# Design review of a helical minibinder against acylphosphatase

The target was an acylphosphatase from Bacteroidota, a small enzyme that hydrolyses acyl phosphates.

Target sequence: MAQRSVHIIVTGRVQGVGYRWFVTQKAADYKITGWVRNLPDQNIEIVAHGTKPDMEVFIDWVKIGPTRARVLSVSVSDFVTESIPDSFSVR

Starting binder, 71 residues: MIEEQIEELEEIKNILDKAIKITNKAYASLPESEKKRREILLKIIKLLFKIYKRVKIMVAKLEEELEEEEQ

In silico complex, binder last:
Amino acid sequence: MAQRSVHIIVTGRVQGVGYRWFVTQKAADYKITGWVRNLPDQNIEIVAHGTKPDMEVFIDWVKIGPTRARVLSVSVSDFVTESIPDSFSVR
Amino acid sequence: MIEEQIEELEEIKNILDKAIKITNKAYASLPESEKKRREILLKIIKLLFKIYKRVKIMVAKLEEELEEEEQ
């Protein structure tokens, strides 16, 4: 399976609504490694690594978020790396 | 009760979540040469996400109603 590495910025009502834990759960479900963190501008930043089919579903989940989230936009940028972490963490 | 309806809809969301995961596993296991089967599974995944989003909206509306009753 081809690997994808993506940098994601999530905009909306996405902090204080359990968003980072939601992302961690989905990362485990789809074997995504990387990390998620809150940004000072109230956005969410994600770096994710995984196979193409798993990544596509993971990104769809990021666009939805947990029940209390209101996701307005999701910016996804692919990048190339040979350094792929073995876990998914909250920063 | 509104609280019970919310709990039932949250369970439906969990079932849809699992269905998406299982369907994606089937999709990912197919070789790229199986174009028709892959296309069908992708359509199923997209439909499951559409249903999930509608249920999420229903839960949000019920949560608003519950807050209004508690005031």

The site comprised a helical face (target K26, D29, Y30, P53, D54, V57, D60, W61 and I64), the loop from G65 to A69, and strand residue R70. The binder met it with two helices. All structures and binding outcomes here were computed, and none was measured. Each round was built on and compared with the baseline, the best design up to that point.

## 1. K21M/Y52N

Binder K21 lay against target D29 and Y30, forming a salt bridge with D29, while binder Y52 covered target W61 and I64. Compared with the baseline, K21M/Y52N produced far looser predicted binding. The binder took a different pose, with M21 grazing target W61 and N52 making no lasting contact. Losing the aromatic cover, the charge pair or both could have been responsible.

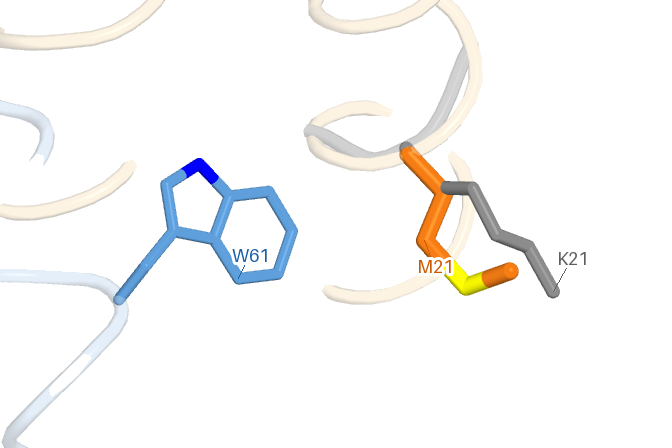
K21M near target W61, with the old binder laid onto the new pose; in close-ups the old side chain is gray, the new one orange and target residues blue. Dashes in these pictures mark polar contacts in a single prediction; some don't hold up in repeat predictions, and the text doesn't count them.

## 2. E10P/N24Q/K56G/E63F

Binder E10 and E63 brushed target T67, and binder N24 touched target Y30 and V57 and hydrogen-bonded to D54. Binder K56 rested on target T67 and bonded to the backbone of I64, P66 and A69. With these replacements in place, the model appeared to underperform the baseline badly. Q24 kept its partners and binder Y27 gained a hydrogen bond to target E56, but P10, G56 and F63 held nothing steadily. The lost loop bonds were a plausible cause, though proline and glycine also destabilize helices.

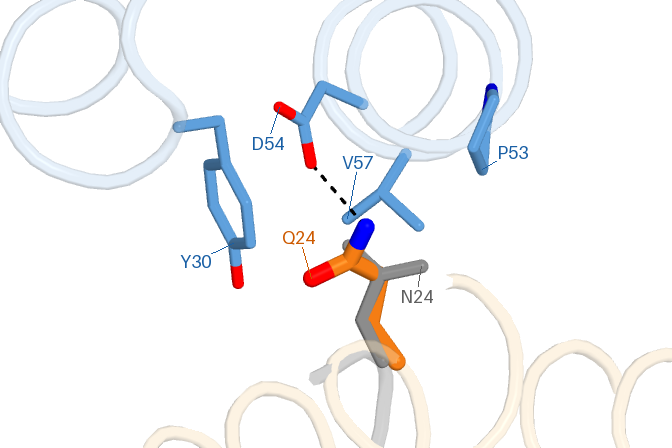
N24Q with target Y30, P53, D54 and V57.

## 3. D17N/K56R

Binder D17 paired with target K26 and touched W61, close to the like charge of D29; binder K56 held the loop backbone. The variant was expected to bind on par with the baseline, which stayed. N17 hydrogen-bonded to target K26 and still touched W61, while R56 bonded to the backbone of target I64, G65 and P66. Arginine probably served as another long, positive donor, and asparagine may have traded an attraction for relief from a repulsion.

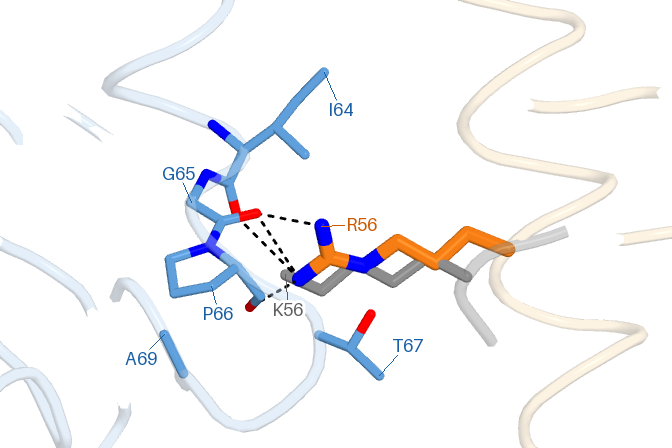
K56R with target I64, G65, P66, T67 and A69.

## 4. I20A/K21M/Y27L/E63R

Binder I20 sat on target W61, K21 paired with target D29, Y27 lay against target P53, and E63 grazed target T67. This mutant was predicted to bind far less avidly than the baseline. A20 only skimmed target Y30 and W61, while L27 and R63 had no stable partner. M21 touched target D29 and made a backbone hydrogen bond to Y30, without the salt bridge. Smaller side chains at 20 and 27 probably left the helical face poorly covered.

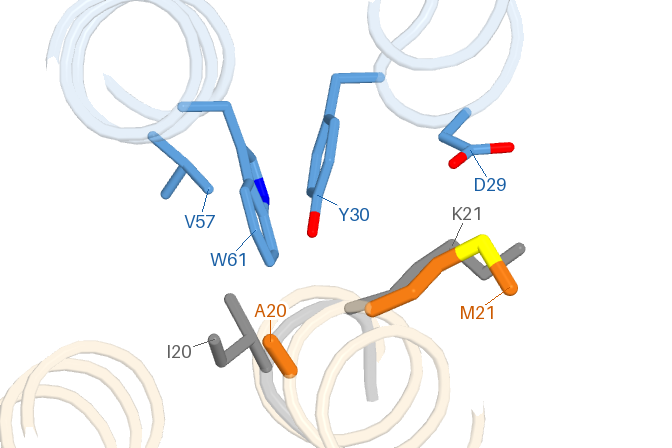
K21M and I20A with target D29, Y30, V57 and W61.

## 5. F49L/K53E

Binder F49 nestled among target V57, D60, W61 and I64, and binder K53 leaned on I64. The predicted call was essentially no change in binding, so the baseline stood. L49 lost only target V57, E53 still touched I64, and binder E63 gained a salt bridge to target R68. Leucine apparently supplied enough nonpolar surface, and position 53 may have contributed through its carbon chain more than its charge.

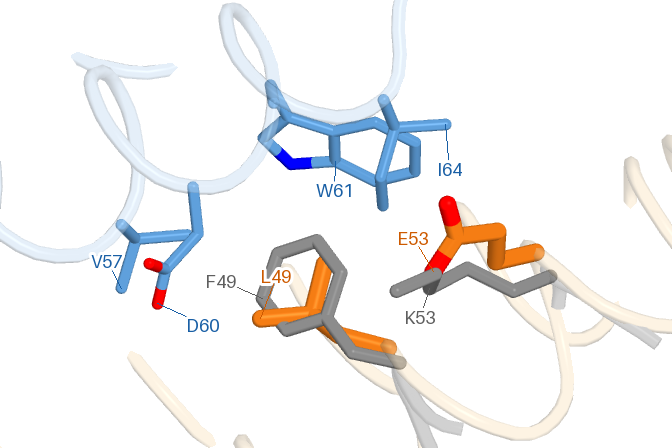
F49L and K53E with target V57, D60, W61 and I64.

## 6. K13H/N24F/F49W/K56M

Binder K13 hydrogen-bonded to target T67, N24 to target D54 and K56 to the loop backbone, while F49 occupied the patch around target W61. The replacements together produced far looser computed binding than the baseline. No reliable pose emerged, so contacts could not explain the result. Lost hydrogen bonds and added bulk were both possible causes.

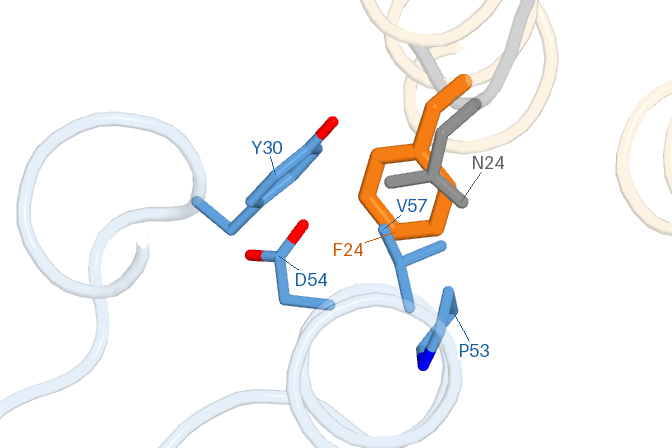
N24F with target Y30, P53, D54 and V57.

## 7. I20V/A28K/F49L/K53L

Binder I20 touched target W61, A28 touched target P53, and F49 and K53 shared target I64. With all four replaced, the binder appeared in prediction to fall far short of the baseline. V20, L49 and L53 still met target W61 or I64, but the pose shifted and K28 paired with target D29. Despite new polar contacts elsewhere, binder K13 lost its bond to target T67, and D17 its bridge to target K26. The shift may have been costly, but its cause was not isolated.

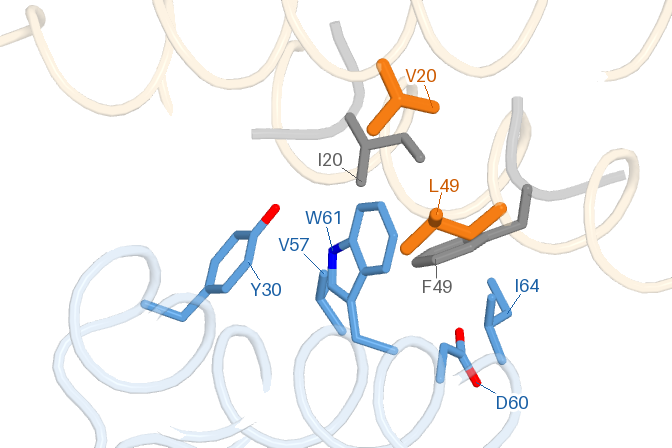
F49L and I20V with target Y30, V57, D60, W61 and I64.

## 8. K21R/F49Y

Binder K21 bridged to target D29, and F49 lay among target V57, D60, W61 and I64. This variant was expected to bind much more weakly than the baseline. R21 preserved the bridge, and Y49 kept its neighbours while adding hydrogen bonds to target W61 and the V57 backbone. These contacts did not explain the drop, although a hydroxyl might have been costly to bury in a largely nonpolar patch.

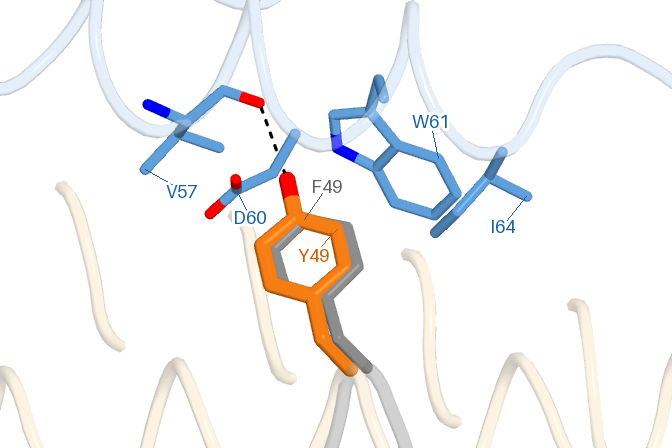
F49Y with target V57, D60, W61 and I64.

## 9. I20V/A28K

Binder I20 rested on target W61, and A28 on target P53. The mutant was predicted to bind more avidly than the baseline and took its place. V20 kept the tryptophan contact, while K28 lay along target P53 and D54 and formed a salt bridge with D54. That bridge was a likely benefit, though the replacements were never separated. Round 7 had carried the same pair, so its setback evidently involved adding F49L/K53L.

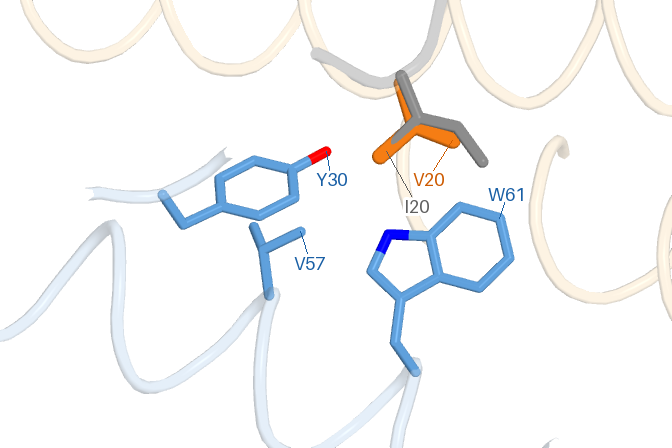
I20V with target Y30, V57 and W61.

## 10. K21F/F49I/K56E/E63D

In the new baseline, binder K21 paired with target D29, F49 covered the W61 patch, K56 held the loop, and E63 bridged to target R68. The predicted call for these replacements was reduced binding. F21 lay on target Y30 with a backbone hydrogen bond, I49 missed target V57, and the shorter D63 lost R68. Binder E56 bonded only to the backbone of target T67. A carboxylate cannot donate to carbonyl oxygens as lysine does, which probably weakened the hold on the loop.

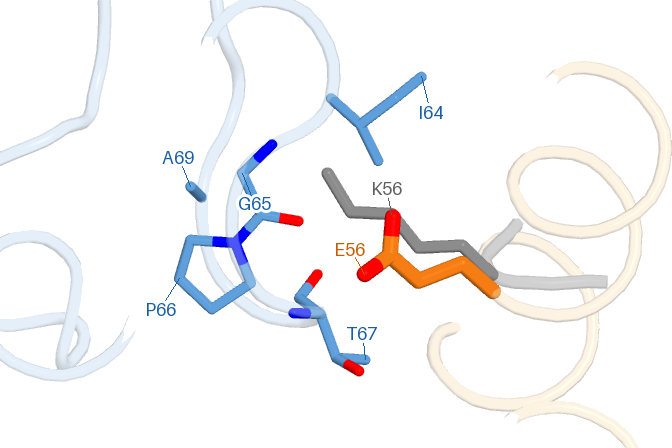
K56E with target I64, G65, P66, T67 and A69.

## 11. V20F/K56S/A60N/E67Y

Binder V20 touched target W61, K56 bonded to the loop, A60 skimmed target T67, and E67 paired with target R68. These replacements produced far looser predicted binding than the baseline. The binder could not be placed with confidence, leaving no contacts to interpret. Phenylalanine may have crowded target W61, and serine was probably too short to reach the loop.

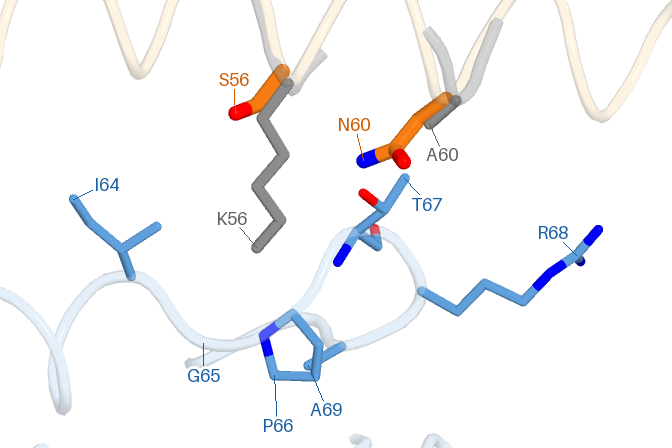
K56S and A60N with target I64 through A69, the variant laid onto the earlier design's pose.

## 12. E10D/F49M

Binder E10 grazed target T67, and F49 contacted target V57, D60, W61 and I64. With E10D/F49M in place, the model appeared to match the baseline, which was retained. D10 had no regular partner, M49 kept all but target V57, and binder K56 gained contact with target P66. As in round 5, an aromatic ring seemed dispensable at 49.

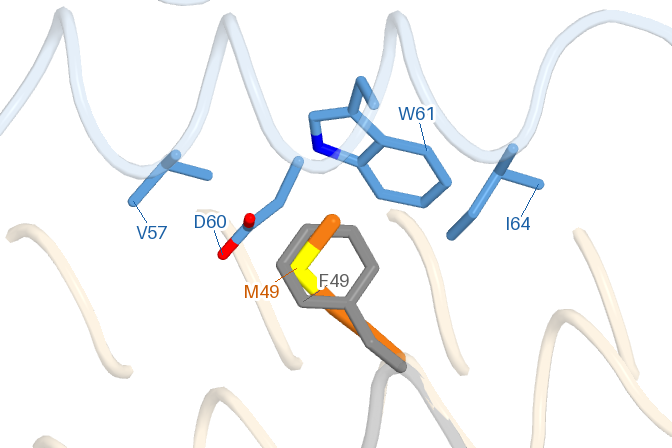
F49M with target V57, D60, W61 and I64.

## 13. E10L/K13M/K21F/A60Q

Binder E10 and A60 brushed target T67, K13 hydrogen-bonded to it, and K21 bridged to target D29. The variant was expected to bind more strongly than the baseline, and all four replacements were carried forward. L10 and M13 only grazed target T67. F21 lay against target D29 and Y30, with a backbone hydrogen bond to Y30, and Q60 bonded to the backbone of target T67 and A69. Aromatic packing and a firmer hold on the loop plausibly outweighed the lost lysine contacts, though neither was tested alone.

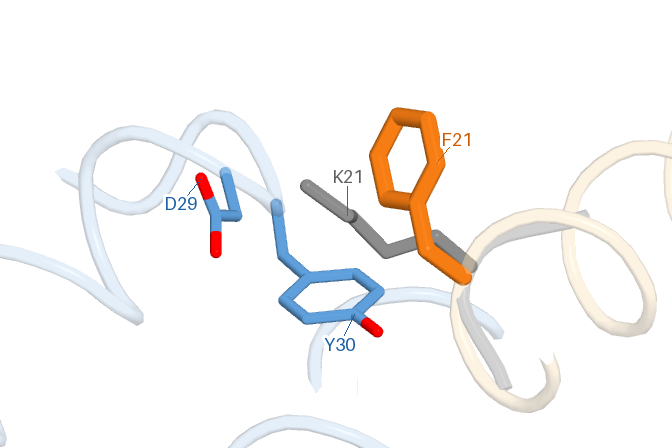
K21F with target D29 and Y30.

## 14. V20L/F49Y

Binder V20 and F49 both touched target W61, with F49 also reaching V57, D60 and I64. This mutant was predicted to bind far less avidly than the baseline. Without a trustworthy pose, the reason remained uncertain. Enlarging both side chains may have overfilled the space around the tryptophan.

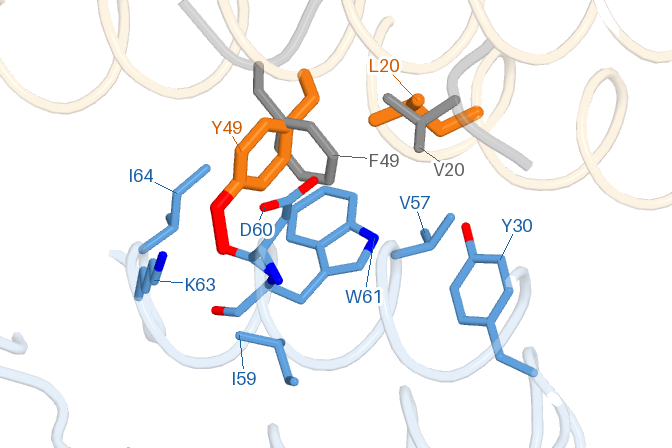
F49Y and V20L with target Y30, V57, I59, D60, W61, K63 and I64.

## 15. F21Y/F49Y/V59A/E64D

Binder F21 lay on target D29 and Y30, F49 on the W61 patch and V59 on target T67, while E64 paired with target R70. The predicted call was reduced binding against the baseline. Y21 and D64 preserved their contacts, but A59 scarcely reached target T67, and Y49 left target V57 and hydrogen-bonded to D60. Gains elsewhere, including a bridge from binder E67 to target R68, did not compensate. Tyrosine at 49 was again suspect, as was the thinner packing at 59.

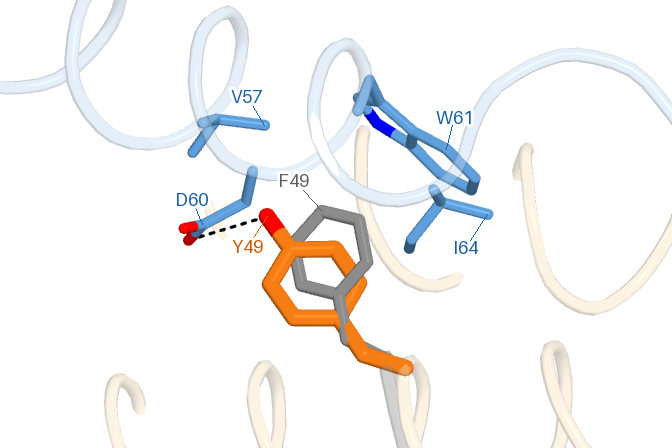
F49Y with target V57, D60, W61 and I64.

## 16. F21S/F49W/K56H/E64Y

Binder F21 covered target Y30, F49 sat by target W61, K56 held the loop, and E64 bridged to target R70. Compared with the baseline, these replacements produced far looser modelled binding. No dependable pose was found, so blame could not be assigned. Like round 6, this round combined a bulky tryptophan at 49 with removal of the lysine at 56.

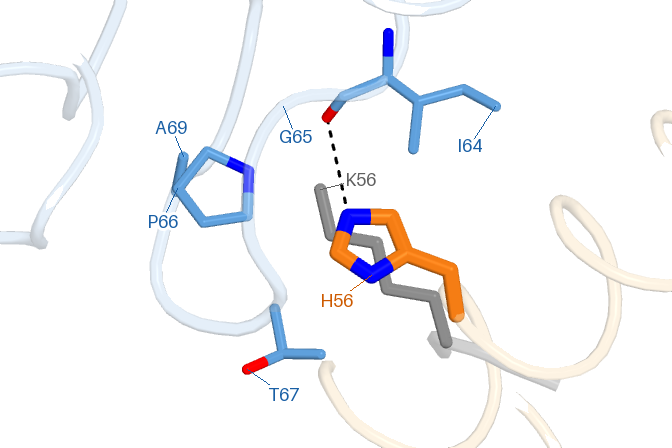
K56H with target I64, G65, P66, T67 and A69.

## What the target wanted

The best design came from round 13 and carried E10L/K13M/I20V/K21F/A28K/A60Q. It had a confidently modelled interface and was predicted to bind better than the start.

Final binder: MIEEQIEELLEIMNILDKAVFITNKAYKSLPESEKKRREILLKIIKLLFKIYKRVKIMVQKLEEELEEEEQ

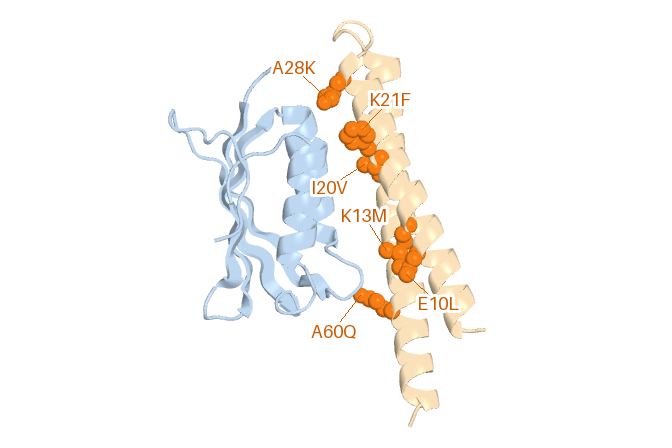
The final complex, with the target pale blue, the binder pale orange and side chains that differ from the start as orange spheres.

Around target V57, W61 and I64, the predictions favored moderately sized nonpolar side chains: valine or isoleucine at binder 20 and phenylalanine at 49, with Y52 alongside. Leucine or methionine at 49 could be tolerated. Every variant with tyrosine or tryptophan at 49, or alanine, leucine or phenylalanine at 20, fared worse, although each also carried other replacements.

At the target's loop, the predictions favored long hydrogen-bond donors: lysine or arginine at binder 56, supported by glutamine at 60. Short, acidic or nonpolar replacements at 56 appeared only in designs predicted to bind more weakly, making them choices to avoid.

Around the edges, the favored design placed binder F21 on target Y30, Y27 on target P53 and V59 on target T67. It matched target D54 with binder N24 and K28, target K26 with binder D17, and target R68 and R70 with binder E63 and E64. The bridge to target D29 and the side-chain bond from binder 13 to target T67 appeared expendable.